# Substitutions in a nanobody against ribosomal protein uS17

The target is uS17, a protein of the small ribosomal subunit, from Hamiltonella defensa subsp. Acyrthosiphon pisum.

Target sequence: MNNNTRTLQCRVISNKMQKSAVVAFERFVKHSIYGKFIRRTTKLHIHDENNECNVGDIVSIRECRPISKTKAWTFVGVIKKALT

Starting nanobody, the binder: DVQLVESGGGLVQPGGSLRLSCAASGRTFSDNAHGWFRQAPGKAREFVVAITSSGRIDDAVSLEGRFTISRDNAKNTVYLQINSLRPEDTAVYYCASAYDDVDSDGNYEYIIFYWGQGTLVTVSS

Predicted structure:
Amino acid sequence: MNNNTRTLQCRVISNKMQKSAVVAFERFVKHSIYGKFIRRTTKLHIHDENNECNVGDIVSIRECRPISKTKAWTFVGVIKKALT
Amino acid sequence: DVQLVESGGGLVQPGGSLRLSCAASGRTFSDNAHGWFRQAPGKAREFVVAITSSGRIDDAVSLEGRFTISRDNAKNTVYLQINSLRPEDTAVYYCASAYDDVDSDGNYEYIIFYWGQGTLVTVSS
């Protein structure tokens, strides 16, 4: 099976570097000791080959082979554009 | 491409019951975790209940077991049964699909990859 690639729905929080963006997505984690679910926001550095990410956009990203120490995800497409 | 469509919301009286449905379209429904969240006016979206990819159920303890999730893989549908409704349960209820696994710290986690549009439940006399 070839479908080890995951996609995520994320919000763009920064696009200041060339071919890169910082995005955020939500996780819900069951604390192993207390058993409560905690909402966490995770930031990722992603590859954006064509600089298509804009702050506030909701984008799709997918896992890829690590491009760098911090970039193992790449931009796929815009799901919803931010209000400009 | 997964889409989630919630239905079954509406106005109910306190003490009543309601069953919400979440129809998934697209691929691999049975391989993922699915859950229900709700957002009351002026509050953050909160976890209600989920069913893991393996079929185990996680629920929010504070909701006292009044919320029951089930799924029908043949119909690609997740259900939320809500019993003993209270005015405090008034919210928009969202279905979500998630990847689930144990994180590097040993905690179980849901990574939401798609949210439904929501269905409004109003509990009022």

The site consists mostly of strands, including target residues 6–9 and 25–30 and target Phe37. The nanobody meets it mainly through its CDR3 loop, helped by CDR2 and the framework. Numbering is sequential along each chain, rather than following an antibody scheme.

All structures and binding effects here come from computational prediction, not laboratory measurement. Each trial alters the parent sequence, meaning the best nanobody so far.

## Tyr99→Met/Tyr110→His

Tyr99→Met/Tyr110→His would impair predicted recognition of the target: true? True, and severely.

In the parent's CDR3, Tyr99 rests against target Arg6 and Leu8 and hydrogen-bonds to the target's Thr7 backbone. Tyr110 pairs its backbone with target Phe28 and touches target Phe37. The variant has no reliable placement, and either lost tyrosine could be responsible.

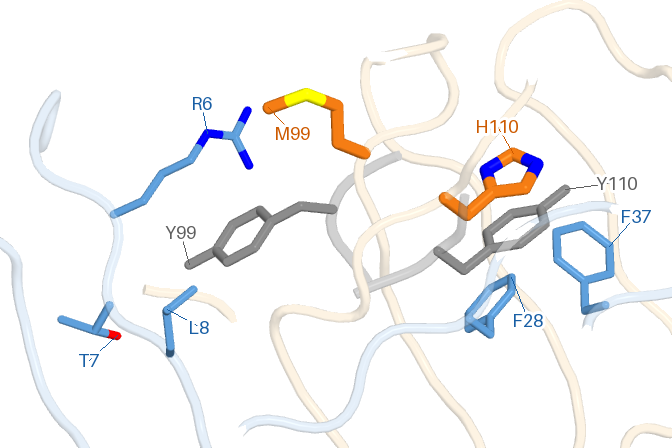
Tyr99→Met/Tyr110→His near target Arg6, Leu8 and Phe37, with old side chains gray, new ones orange and target residues blue. Each close-up shows one of several predicted models, with close polar atoms joined by dashes; the discussion ignores those that don't recur across predictions.

## Gly106→His/Tyr108→Glu

Is predicted binding stronger or weaker with Gly106→His/Tyr108→Glu? Neither; it is about equal, so the parent stays.

Gly106 only grazes target Ser32, and histidine finds no lasting contact. Glu108 keeps the backbone hydrogen bond to target Lys30, which needs no particular side chain. Binder Asn107 loses its bonds to target Ser32, while binder Asp101 gains a salt bridge to target Arg6.

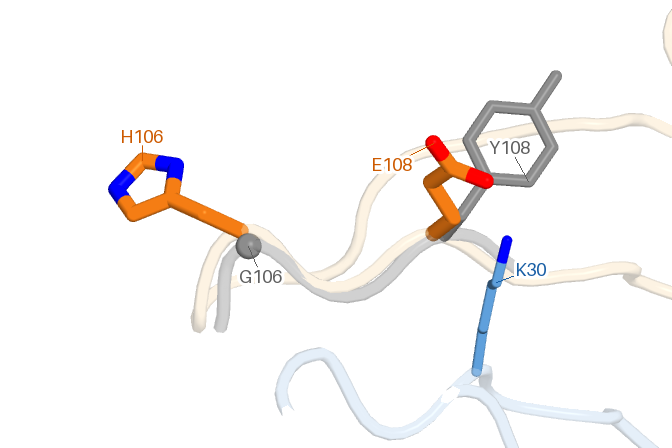
Gly106→His/Tyr108→Glu near target Lys30.

## Tyr110→Thr/Ile111→Tyr

Is Tyr110→Thr/Ile111→Tyr worth pursuing? No, it is predicted to bind far worse.

Threonine removes the ring lying against target Phe37, while tyrosine adds bulk where Ile111 fits against target Phe25 and Arg27. Either could explain why no convincing complex emerges.

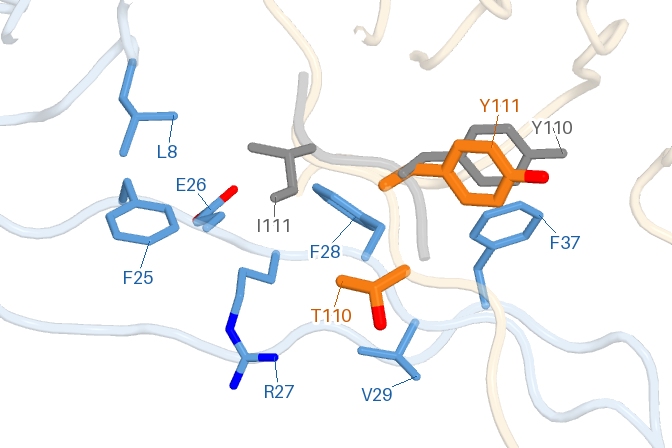
Tyr110→Thr/Ile111→Tyr near target Phe25, Arg27 and Phe37.

## Asn107→Leu/Phe113→Leu

Would adopting Asn107→Leu/Phe113→Leu improve predicted binding? No, it is a setback.

In CDR3, Asn107 touches target Val29 and hydrogen-bonds to target Ser32, while Phe113 contacts target Leu8. Leucine lacks both asparagine's polar amide and phenylalanine's flat ring, but the variant's uncertain placement leaves the cause open.

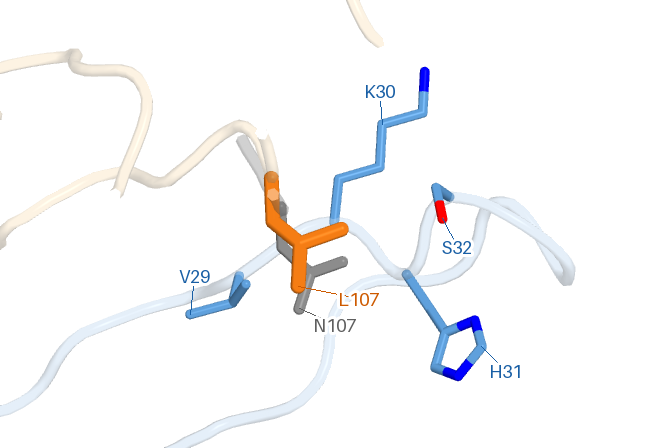
Asn107→Leu near target Val29 and Ser32.

## Arg27→Thr

Does Arg27→Thr gain or lose predicted affinity? Neither; affinity is conserved, and the parent stays.

The binder's Arg27, in CDR1, merely brushes target Thr7, and threonine makes no steady contact. This charge appears dispensable.

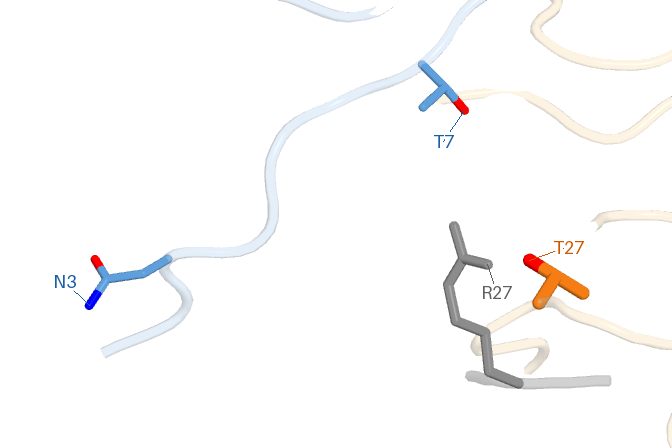
Binder Arg27→Thr near target Asn3 and Thr7.

## Asn107→His/Ile112→Ser

Asn107→His/Ile112→Ser would impair modelled recognition: true? True, by a wide margin.

Histidine puts a ring beside target Val29 and Ser32, and serine removes the hydrophobic bulk that Ile112 sets against target Phe28. The variant cannot be placed reliably, so the effects remain entangled.

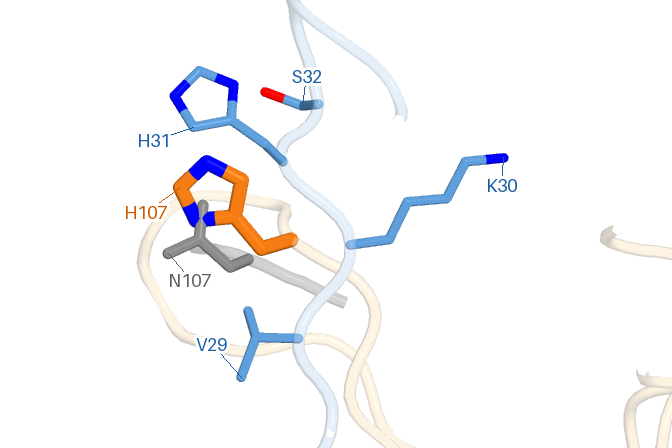
Asn107→His near target Val29 and Ser32.

## Asp103→Met/Tyr108→Met

Stronger or weaker: which describes the predicted binding of Asp103→Met/Tyr108→Met? Neither, and the parent is retained.

Asp103 in CDR3 skims target Arg27 and Val29. Methionine settles against that valine, but binder Glu109 loses contact with it, perhaps an even trade. Met108 preserves the backbone bond to target Lys30.

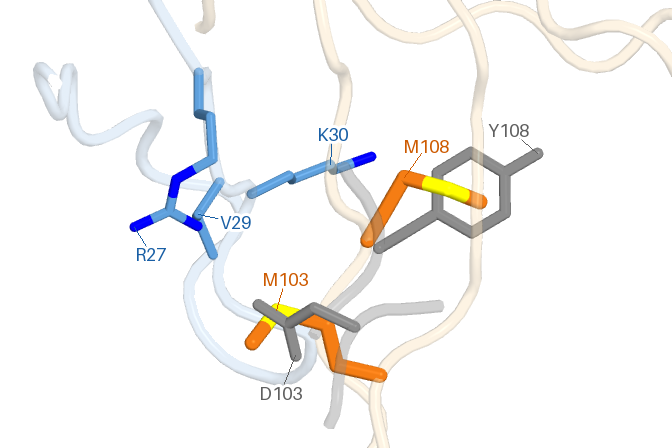
Asp103→Met/Tyr108→Met near target Arg27, Val29 and Lys30.

## Asp58→Tyr

Does Asp58→Tyr deserve a follow-up? No, its expected binding is worse.

Asp58 in CDR2 forms a salt bridge with target Lys30 and touches target Phe37. Tyrosine gives no dependable pose, plausibly because it removes the negative charge and adds bulk.

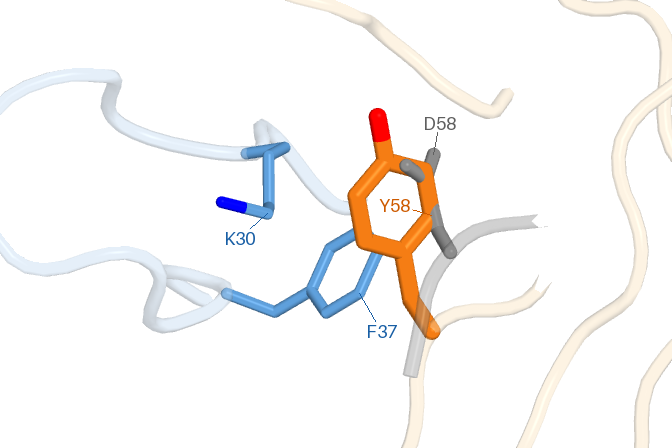
Asp58→Tyr near target Lys30 and Phe37.

## Thr28→Gly/Phe113→Arg

Would switching to Thr28→Gly/Phe113→Arg improve predicted binding? Yes, greatly, and this becomes the parent sequence.

Where Phe113 simply leans on target Leu8, arginine hydrogen-bonds to the side chain and backbone of target Thr7 and pairs backbones with target Gln9. Binder Asp101 gains a salt bridge to target Arg6, and binder Arg56 is no longer near the like-charged target Lys30, although binder Asn107 releases target Ser32.

The new bonds suggest a better fit along this strand. CDR1 position 28 makes no steady contact before or after, yet glycine could contribute through loop shape.

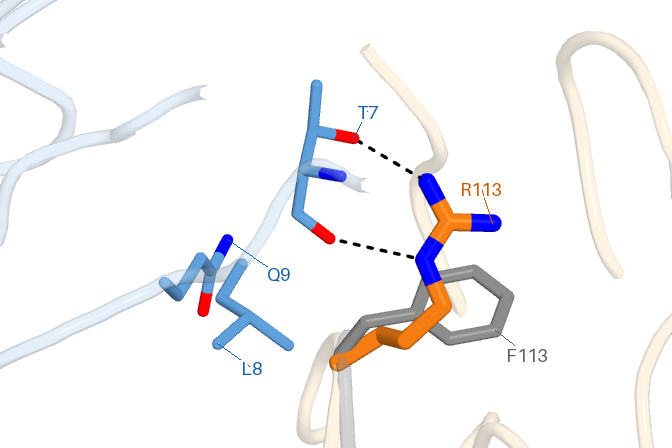
Phe113→Arg near target Thr7, Leu8 and Gln9.

## Ser104→Tyr

Does computed affinity rise or fall with Ser104→Tyr? Neither, so the parent stands.

Both residues at this CDR3 position lack steady target contact, so the added ring apparently has nothing to grip.

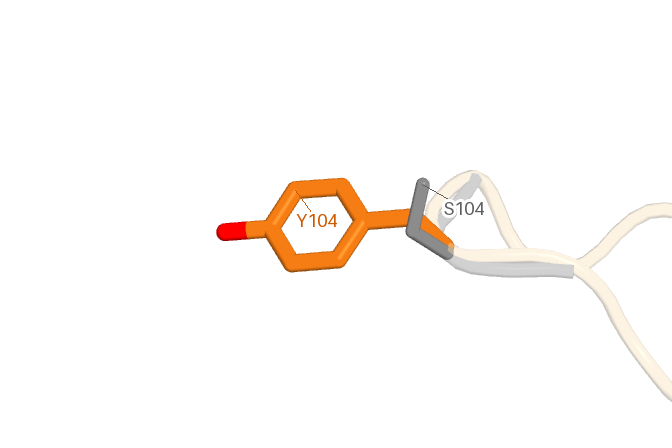
Ser104→Tyr, with no target residue close enough to draw.

## Asp58→Ser/Tyr114→Phe

Asp58→Ser/Tyr114→Phe would harm predicted recognition: true? True, and the loss is large.

Ser58 still touches target Phe37 but loses the salt bridge to target Lys30. Phe114 in CDR3 keeps tyrosine's contact with target Gln9, while binder Asn107 leaves target Val29. The missing charge is a likely culprit, consistent with Asp58→Tyr, though the missing hydroxyl may matter too.

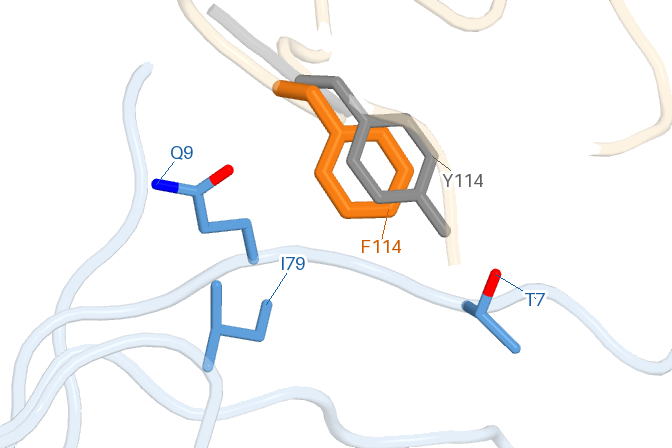
Tyr114→Phe near target Thr7, Gln9 and Ile79.

## Asn107→Arg/Ile112→Leu

Should we expect stronger or weaker binding from Asn107→Arg/Ile112→Leu? Much weaker.

In the parent, Asn107 touches target Val29, and Ile112 lies against target Glu26 and Phe28, pairing backbones with the glutamate. The variant has no trustworthy pose. Arginine may suit this lysine- and arginine-rich surface poorly, or leucine may lack isoleucine's strand-favoring shape.

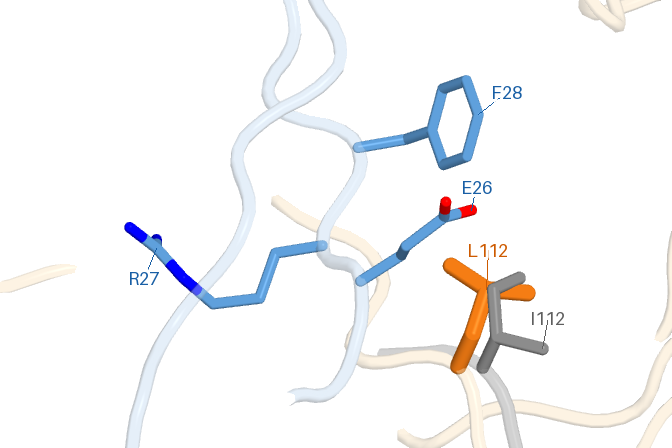
Ile112→Leu near target Glu26, Arg27 and Phe28.

## Tyr108→Phe

Is Tyr108→Phe worth keeping? Yes, it is predicted to bind better and becomes the parent sequence.

Phe108 retains the backbone bond to target Lys30 and adds contact with target Phe37. Without its hydroxyl, the ring probably sits more comfortably against that nonpolar neighbor. The gain comes even though binder Arg56 again approaches target Lys30.

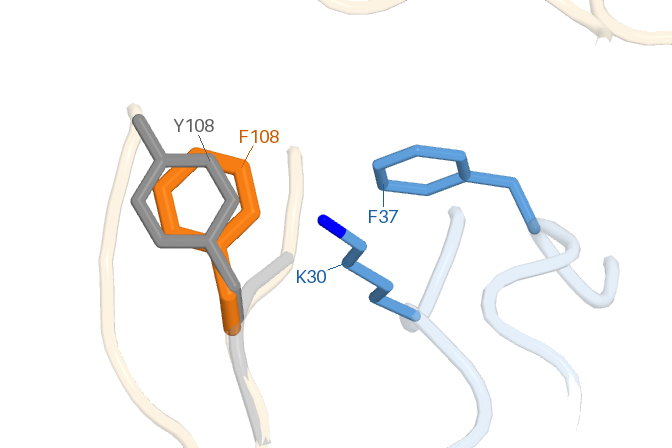
Tyr108→Phe near target Lys30 and Phe37.

## Ile112→Met/Tyr114→Leu

Would Ile112→Met/Tyr114→Leu advance predicted binding? No, it is a step back.

Met112 keeps isoleucine's contacts with target Glu26 and Phe28. Leu114, however, loses the hydrogen bond that Tyr114 now makes to target Thr7 and scarcely reaches target Gln9. Binder Arg113 also releases that threonine. This points toward position 114 without clearing methionine.

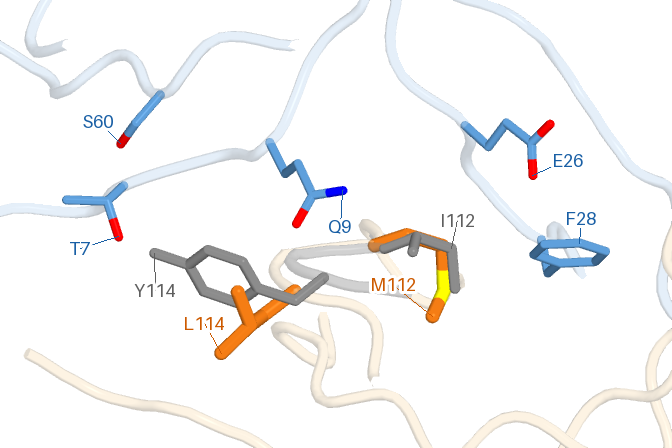
Ile112→Met/Tyr114→Leu near target Thr7, Gln9, Glu26 and Phe28.

## Arg27→Thr/Arg113→Ser

Does Arg27→Thr/Arg113→Ser gain or lose modelled affinity? It gains, and becomes the parent sequence.

Ser113 gives up arginine's contacts with target Leu8 and the Thr7 side chain, but still bonds to the backbones of target Thr7 and Gln9. Binder Tyr114 gains packing against target Thr7 and Ile79 and a hydrogen bond to target Ser60, perhaps because serine leaves it room.

Binder Thr27 just grazes target Met1. Its neutrality in an earlier parent suggests, without proving, that serine drives the gain.

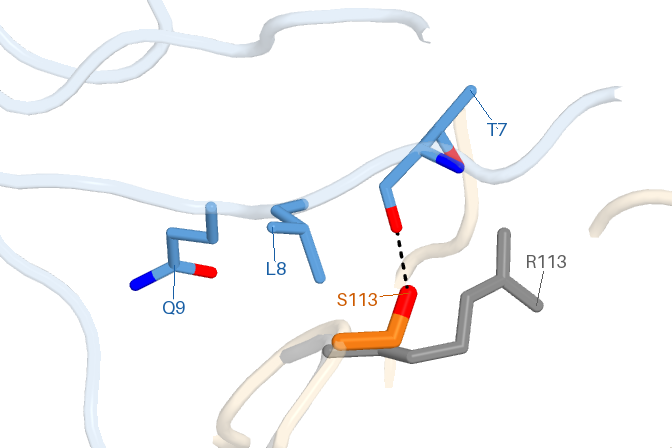
Arg113→Ser near target Thr7, Leu8 and Gln9.

## Ser113→Tyr

Ser113→Tyr would impair predicted recognition: true? True.

Tyrosine reaches target Leu8 and keeps the backbone pairing with target Gln9, but loses the bond to the target's Thr7 backbone. Binder Tyr114 also lets go of target Thr7 and Gln9. As with the original phenylalanine, a ring here seems less useful than polar bonding to the strand.

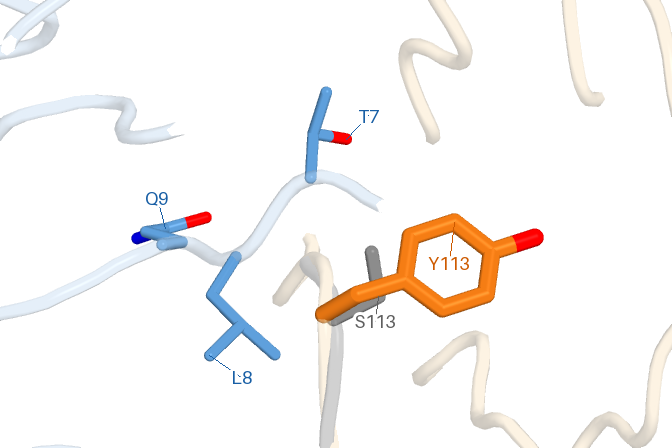
Ser113→Tyr near target Thr7, Leu8 and Gln9.

## Asp101→Asn/Tyr110→Arg

Is modelled binding stronger or weaker after Asp101→Asn/Tyr110→Arg? Far weaker.

In CDR3, asparagine removes the charge that pairs with target Arg6, and arginine replaces the ring against target Phe37 with a positive side chain. No credible pose results, and either change could be to blame.

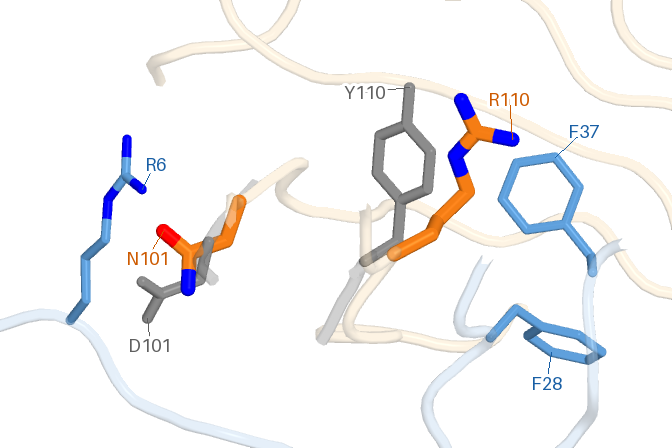
Asp101→Asn/Tyr110→Arg near target Arg6, Phe28 and Phe37.

## Phe108→Met

Is Phe108→Met worth pursuing? No, it is expected to bind worse.

Methionine keeps the backbone bond to target Lys30 and still touches target Phe37, so the contacts alone do not explain the drop. A rigid ring may fit better than a flexible chain.

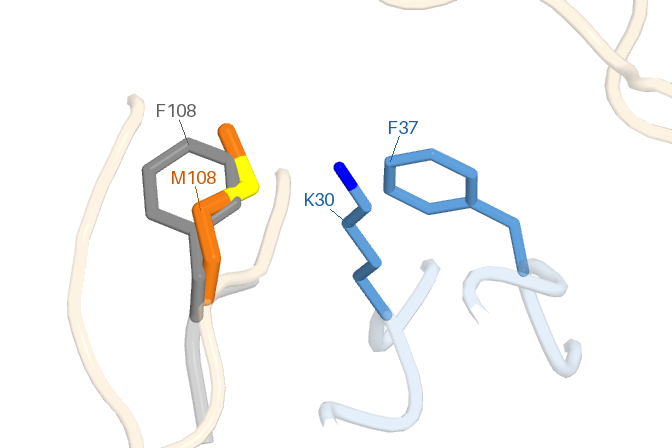
Phe108→Met near target Lys30 and Phe37.

## What the predictions favor against uS17

The best design carries Arg27→Thr/Thr28→Gly/Tyr108→Phe/Phe113→Ser. It has a confidently modelled interface and far better predicted binding than the starting nanobody.

Final sequence: DVQLVESGGGLVQPGGSLRLSCAASGTGFSDNAHGWFRQAPGKAREFVVAITSSGRIDDAVSLEGRFTISRDNAKNTVYLQINSLRPEDTAVYYCASAYDDVDSDGNFEYIISYWGQGTLVTVSS

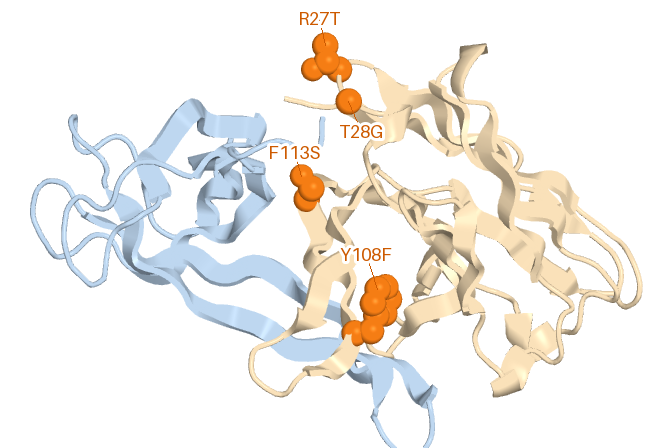
The final complex, with the target pale blue, the binder pale orange and side chains that differ from the start as orange spheres.

The predictions favor a CDR3 that pairs its backbone with the target's strands, joining binder positions 108, 110, 112 and 113 to target Lys30, Phe28, Glu26 and Gln9, respectively. Position 108 does best with phenylalanine against target Phe37. Position 113 does best with a polar side chain such as serine, beside a Tyr114 that can both pack and hydrogen-bond.

They also favor keeping binder Tyr99, Tyr110, Ile111 and Ile112 for packing, along with Asn107, although these were only changed in pairs. Binder Asp101 and Glu109 supply negative charge opposite target Arg6 and Arg27. Binder Asp58 is worth retaining too, even though its salt bridge is absent from the final model.

The changes to avoid are an aromatic ring at binder position 113, replacement of Phe108 or Tyr110, and removal of the aspartates at 58 and 101. Added bulk away from the interface, as at position 104, brings no predicted benefit.